The target is an Activator of Hsp90 ATPase homologue 1/2-like C-terminal domain-containing protein from Gammaproteobacteria: MNNISHRIGIKADISRVFHALTTNQGLSQWWTRHTIGDASQGSILTFNFPDHGPSFKVVELIANKRVHWQHHGDMPEQWQGTSVIFELTQDEQQTWLHFYHKNWQQRCSFMSHCSMKWAIFMLSLKQFIETGCGRPFPDDIQIDHND

The starting design is a 94-residue minibinder: SSEDERRLAELARSMLAELEASGINSRELYRQTRDALEAVESGSLTESDAKSFYDILFEFAWGNYLQLSERIREIFRQLMSVVLRIIRAFRARQ

This is the structural model for those sequences.
């Protein structure tokens, strides 16, 4: 299977990390300020950059353990059939977040681009939780993707 | 609709002009915008063409947005909107 995956340590309680992933207020602080919809299980979230963007159905929330979004809607085409998954564990020093964007139909340059942007937004999440200030779109670290 | 296709052509021409003035006419955004313009002007724009163009626009928004001038960003936003409407119109015909 073609998957993007990242692993990051966040120096905070697991419940703080889960909350940042499962509320509009949290999501808007690290991913995009233009977060629309309800983050509860069964609902649709839309993330705009800035006026249009991908939607996800929140298909599973397991408290302090797992967040599963299924791509919803028709664009971007290369995200069709994919899922975004956050898995959380906690040890004595920190919360571990394993991030996945799973089930890509094929590897492509867009997938590589998305892998970089996901890593940047995971760092934004870490910064938000640890300092109170993330770097959500449009303030995210930019990449020079000059293909 | 033919109105959306006329709007796409207008916006694509504006985008190409701004990208040329900025010296970035060798990039994928420029090439895809040119190809979309040629397809819509010849009446040959396919659903696949429109989807590919939208994905490039999203890729740029999701990686390069602040590097775009304010003028290019405004054209960009309108392009994403009109291309999405065209894609949805293709789907409605199926």
């Amino acid at each position: 299977m073609n998957n993007i995956s990242h692993r990051i340590g966040i120096k905070a309680d697991i419940s703080r990390v889960f909350h940042a992933l499962t509320t509009n207020q949290g999501l808007s602080q690290w991913w995009t300020r233009h977060t629309i919809g309800d983050a509860s299980q069964g609902s649709i979230l839309t993330f705009n950059f800035p006026d249009h963007g991908p939607s996800f159905k929140v298909v599973e929330l397991i408290a302090n353990k797992r967040v599963h979004w299924q791509h919803h809607g028709d664009m971007p085409e290369q995200w069709q059939g994919t899922s975004v998954i956050f898995e959380l564990t906690q040890d004595e020093q920190q919360t571990w977040l394993h991030f996945y964007h799973k089930n890509w139909q094929q590897r492509c340059s867009f997938m590589s681009h998305c892998s970089m942007k996901w890593a940047i937004f995971m760092l934004s999440l870490k910064q938000f939780i640890e300092t109170g200030c993330g770097r959500p779109f449009p303030d995210d670290i930019q990449i020079d993707h000059n293909d | 609709s033919s109105e959306d296709e006329r709007r796409l052509a207008e916006l694509a021409r504006s985008m190409l002009a701004e990208l040329e003035a900025s010296g970035i006419n060798s990039r994928e955004l420029y090439r895809q915008t040119r190809d979309a313009l040629e397809a819509v002007e010849s009446g040959s724009l396919t659903e696949s063409d429109a989807k590919s163009f939208y994905d490039i626009l999203f890729e740029f928004a999701w990686g390069n947005y602040l590097q775009l001038s304010e003028r290019i960003r405004e054209i960009f936003r309108q392009l994403m909107s009109v291309v999405l409407r065209i894609i949805r119109a293709f789907r409605a015909r199926q």

The site on the target combines aromatic residues (Trp31, Phe49, Phe110, Phe121), a patch around Met75 and Pro76, the acids Asp51, Asp74 and Glu77, and a loop running from Phe137 to Asp147. The binder meets it with helices 3 and 4 and the loop between them. All structures and effects described here come from computation, not experiment. Each step mutates the parent, the best design so far, and is compared with it.

Consider first G63V with R77K. Relative to the parent, predicted affinity is lowered. In the binder's loop, Gly63 makes a backbone hydrogen bond with target Ile143; valine touches Ile143 and His145 but loses that bond. In helix 4, Arg77 forms a salt bridge with target Asp51, whereas lysine, despite its matching charge, only rests against Pro50. Either loss could be responsible.

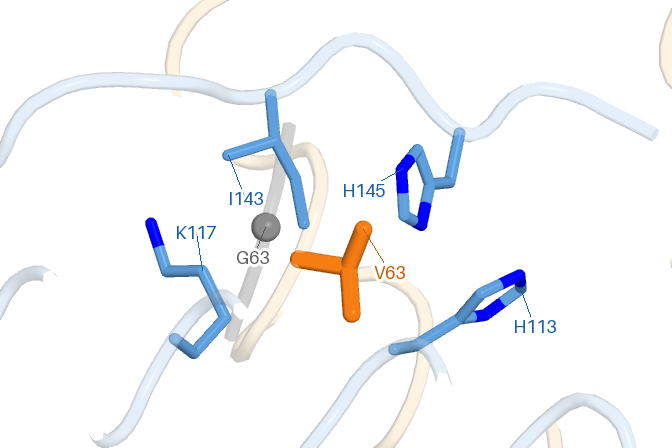
G63V near target Ile143 and His145, with the old side chain in gray, the new one in orange and target residues in blue. Throughout, dashed lines are the polar contacts of just the one model drawn; some don't hold up in repeat predictions, and the text doesn't count them.

Versus the parent, the F58I and E59K variant is predicted to be the weaker binder. Both positions lie in helix 3. The ring of Phe58 nestles among target Phe49, Pro54, Pro76, Trp79 and Phe110, while isoleucine only grazes His52, Pro76 and Phe110. Lys59 keeps the glutamate's contacts with target Phe110 and His113, so the lost ring is the likelier cause, though this step cannot separate the two.

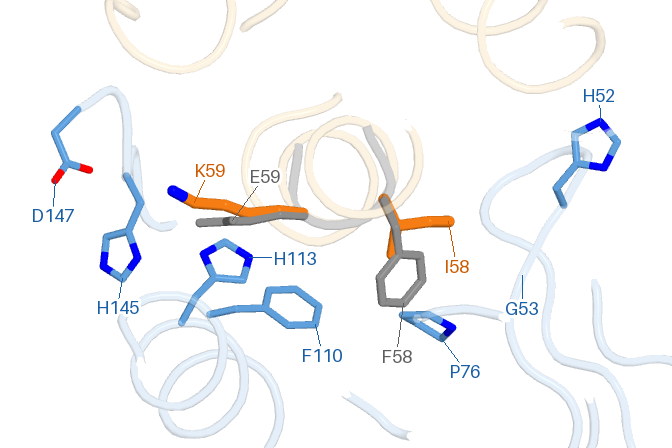
F58I and E59K with target His52, Pro76, Phe110 and His113.

G63A, modelled alone against the target, gives a loss in affinity. Like valine, alanine touches target Ile143 but gives up the backbone hydrogen bond. Glycine can adopt backbone angles that other residues find costly, and the loop may need that freedom to pair with the target.

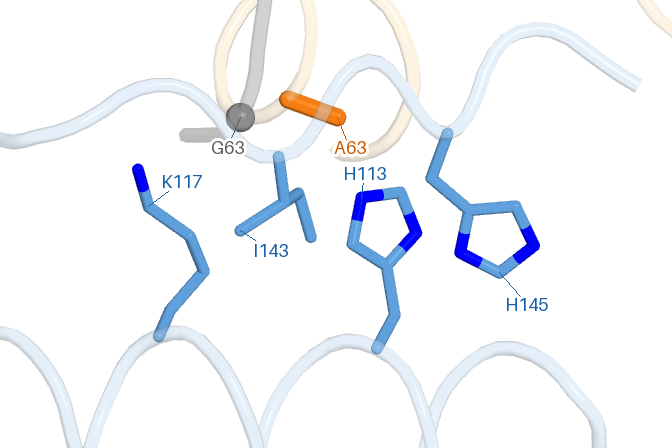
G63A beside target Ile143 and His145.

What F58T is expected to do to binding is weaken it greatly. The variant cannot be placed reliably on the target, so there are no new contacts to read. A small, polar threonine presumably cannot fill the hydrophobic space that the binder's Phe58 occupies.

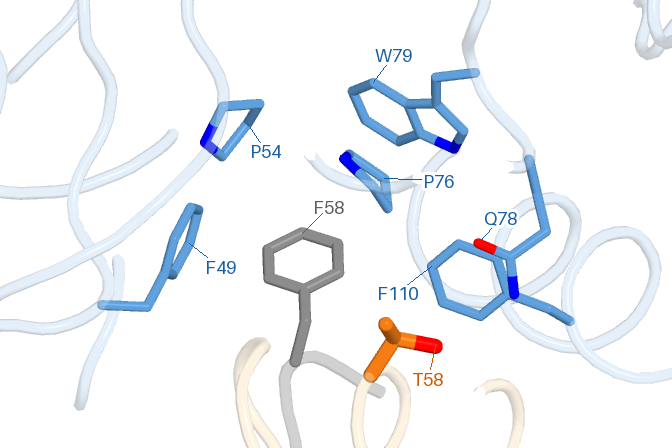
F58T and target Phe49, Pro54, Pro76, Trp79 and Phe110.

Take S26H with L66Y: predicted affinity falls below the parent's. At binder loop position 26, serine and histidine alike just brush target Asp147. Leu66, in the loop after helix 3, lies against target Gln142 and hydrogen-bonds to it through the backbone. Tyrosine contacts Phe137 and Pro138 instead, and these new contacts may not repay the lost bond.

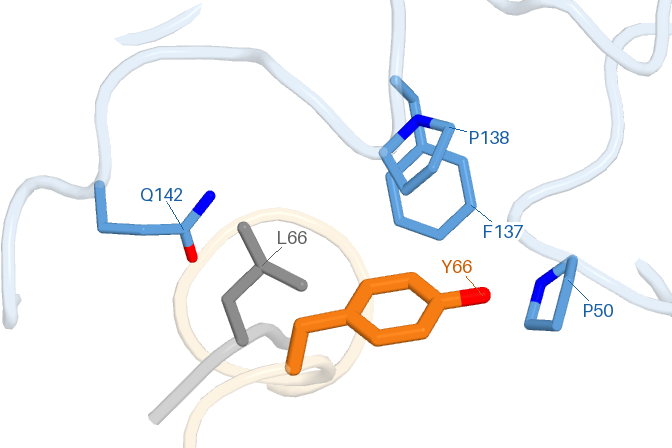
L66Y with target Phe137, Pro138 and Gln142.

The W62Y variant is predicted to bind more strongly than the parent. The binder's Trp62, just past helix 3, sits among target Trp31, Phe49, Trp79, Cys114, Lys117, Trp118 and Phe121. Tyrosine gives up Trp79, Cys114 and Trp118, but gains a hydrogen bond to Trp31 and a backbone one to His113. A smaller ring with a polar tip seems to suit this pocket better than bulk alone. W62Y is carried forward.

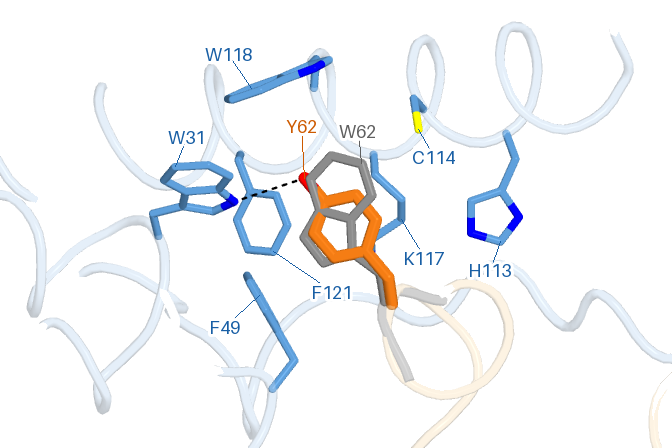
W62Y among target Trp31, Phe49, His113, Lys117 and Phe121.

Y62I brings a large loss in computed affinity. Isoleucine still touches target Phe49, His113 and Lys117, and its backbone bonds to Lys117, but it no longer reaches Trp31 or Phe121. Both tryptophan and tyrosine do, which suggests that the pocket needs the reach of an aromatic side chain.

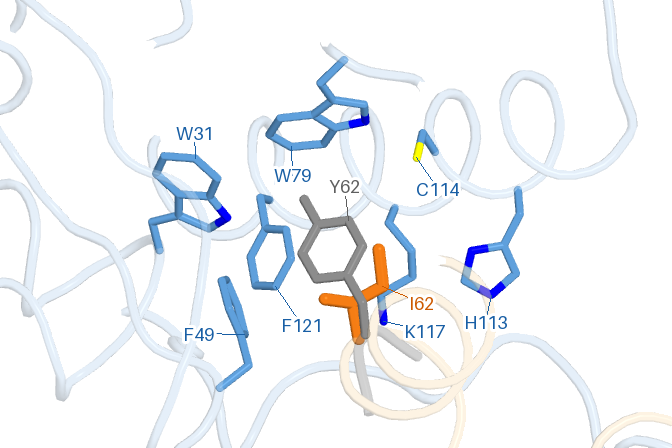
Y62I with target Trp31, Phe49, Lys117 and Phe121.

R77Y is expected to weaken binding sharply. Tyrosine remains against target Asp51 but has no charge for a salt bridge, and it loses Pro50. The bond from binder Tyr62 to target Trp31 also disappears. Both lysine and tyrosine forfeit the Asp51 bridge, so arginine's long reach and broad charged tip probably matter here.

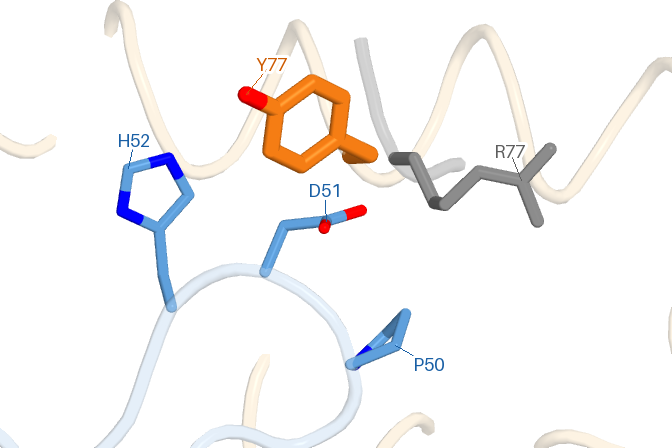
R77Y beside target Pro50, Asp51 and His52.

Now consider A61V, in helix 3. Relative to the parent, predicted affinity is raised. Alanine and valine both contact target Phe49, and the larger side chain may fit the ring more snugly. Elsewhere, binder Tyr65 gains target Pro138 and binder Asp55 regains a bond to the backbone of target Gln78, while a few other contacts lapse, so the cause is not clear-cut. A61V joins W62Y in the parent.

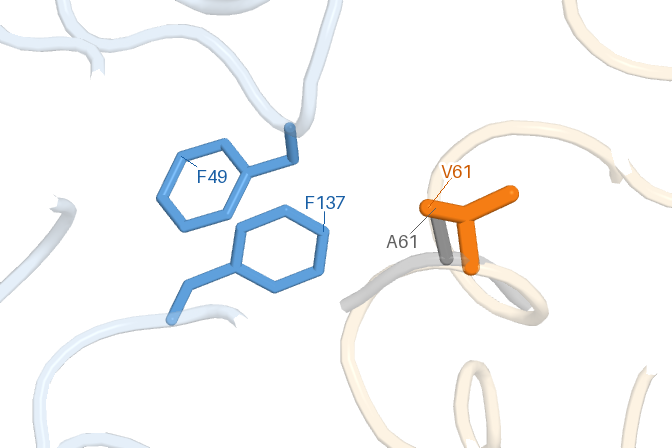
A61V with target Phe49 and Phe137.

Versus that parent, the E28K and Y54R variant is probably the stronger binder, by prediction. In helix 3, Tyr54 simply leans on target Met75. Arginine keeps that contact and adds a salt bridge to Asp74 and a hydrogen bond to its backbone; binder Lys51 now pairs with Asp74 too. Position 28, in helix 2, only skims the target before and after. Arg54 is the more plausible source of the gain, although removing a negative charge near target Asp147 could help. Both mutations are kept.

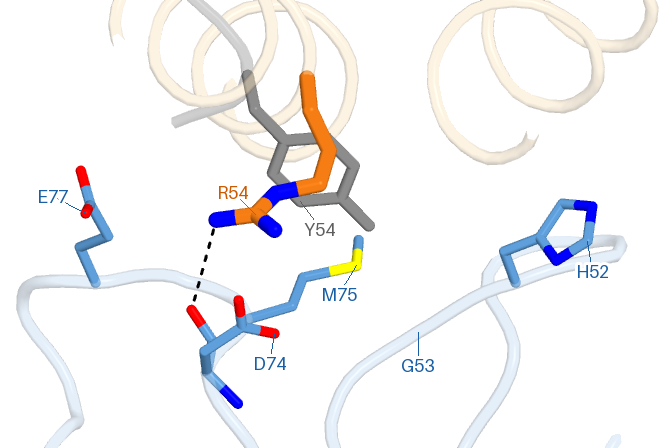
Y54R with target Asp74, Met75 and Glu77.

F58Y with Q67F gives a large loss in modelled affinity. Tyr58 keeps the phenylalanine's contacts, though its hydroxyl may be unwelcome in hydrophobic surroundings. In the parent's loop, Gln67 hydrogen-bonds to target Asp144 and Asn146; phenylalanine can only lie against Gln142 and Asp144. Binder Asn64 also loses its bonds to the backbone of target Asp144 and His145. The contacts point to the loop, but neither mutation is tested alone.

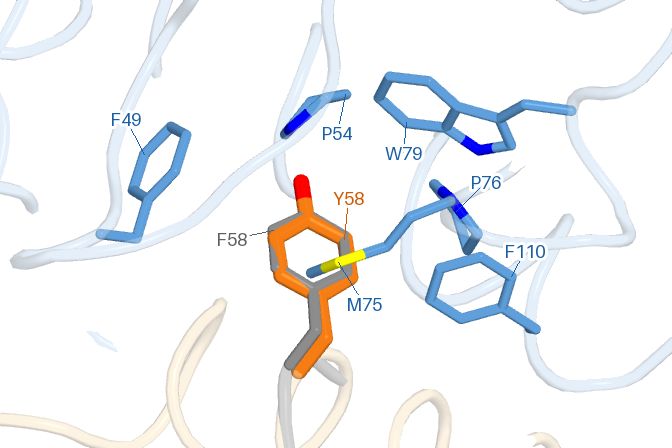
F58Y among target Phe49, Pro54, Met75, Pro76 and Phe110.

What N64L does to predicted binding is weaken it greatly. Asn64 ties the binder's loop to the target, bonding to the backbone of Asp144 and His145 and, through its own backbone, to Gln142. Leucine is similar in size but has no amide, and retains only a contact with Asp144. Binder Gln67 loses its bond to target Asn146 as well, suggesting that these bonds support one another.

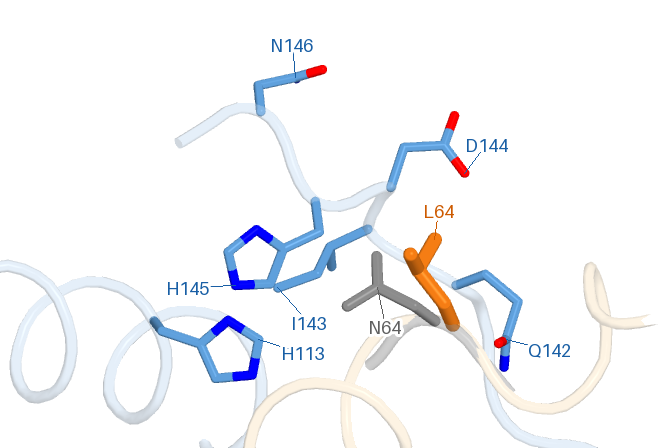
N64L beside target Gln142, Asp144, His145 and Asn146.

With Q67R, predicted affinity is neither appreciably raised nor lowered. Arginine trades the glutamine's hydrogen bonds to target Asp144 and Asn146 for a salt bridge with Asp144 and a contact with Gln142. One polar arrangement apparently substitutes for the other, and the parent keeps Gln67.

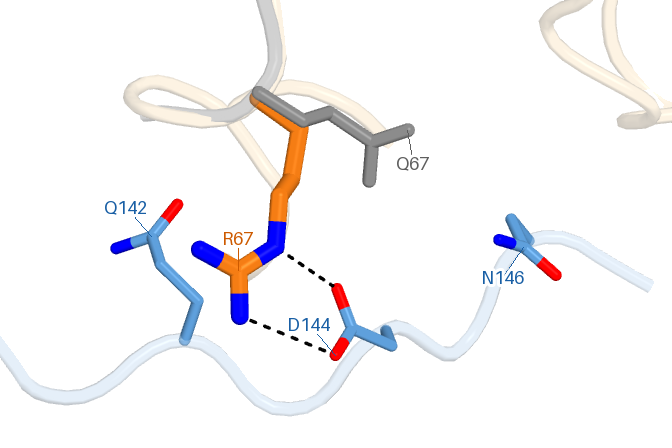
Q67R with target Gln142, Asp144 and Asn146.

The R54A and F58L variant is expected to be a weaker binder than the parent. Alanine loses the arginine's hold on target Asp74 and Met75. Leucine still meets target Phe49, Met75 and Pro76 but misses Pro54 and Phe110. Both mutations remove contacts, and their shares of the loss are unknown.

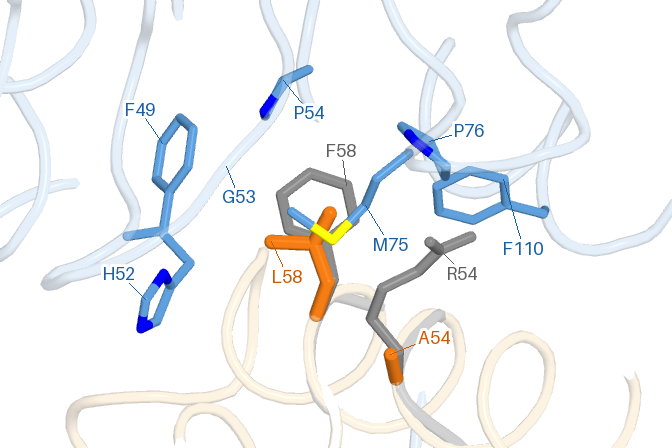
R54A and F58L with target Phe49, Pro54, Met75, Pro76 and Phe110.

S48R with E59I, both in helix 3, gives a loss in computed affinity. Neither serine nor arginine at position 48 makes lasting contact with the target. Ile59 stays against target Phe110 but lacks the parent's backbone hydrogen bond to His113. Binder Tyr62 also loses its bond to His113, and binder Phe58 slips off Phe110, so a branched residue at 59 may disturb how the helix sits.

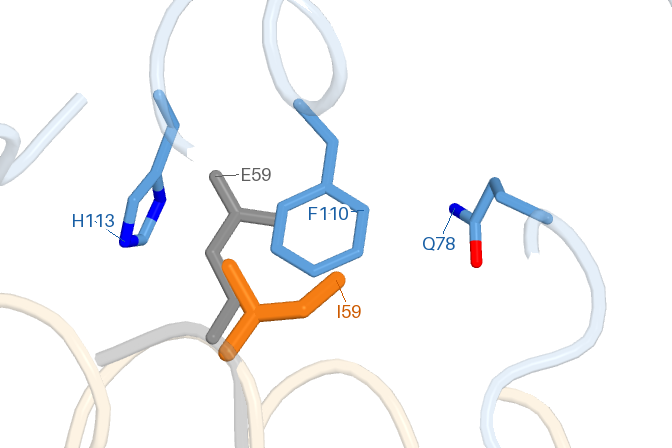
E59I near target Gln78, Phe110 and His113.

The best design carries E28K, Y54R, A61V and W62Y. Its interface is modelled with confidence, and it is predicted to bind far better than the starting design: SSEDERRLAELARSMLAELEASGINSRKLYRQTRDALEAVESGSLTESDAKSFRDILFEFVYGNYLQLSERIREIFRQLMSVVLRIIRAFRARQ

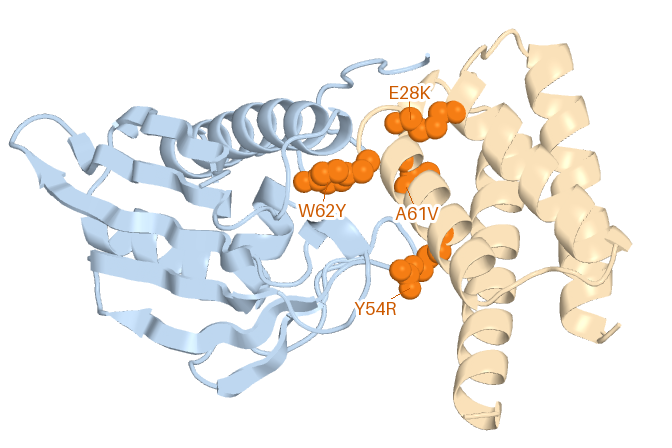
The final complex, with the target in pale blue, the binder in pale orange and side chains that differ from the start as orange spheres.

For this target, the predictions favor a hydrophobic center on the binder: phenylalanine at 58 between target Phe49, Pro76 and Phe110, valine at 61 against Phe49, and tyrosine at 62 bonding to Trp31. Around it they favor arginines that reach the target's acids, at 77 for Asp51 and probably at 54 for Asp74.

They also favor a binder loop that hydrogen-bonds along target Gln142 to Asn146, with glycine at 63, asparagine at 64 and either glutamine or arginine at 67. Leu66 and Glu59 seem worth keeping, though they are only changed in pairs. The things to avoid are losing the ring at 58 or 62, adding a side chain at 63, breaking the Asp51 salt bridge, and exchanging the loop's hydrogen bonds for hydrophobic bulk.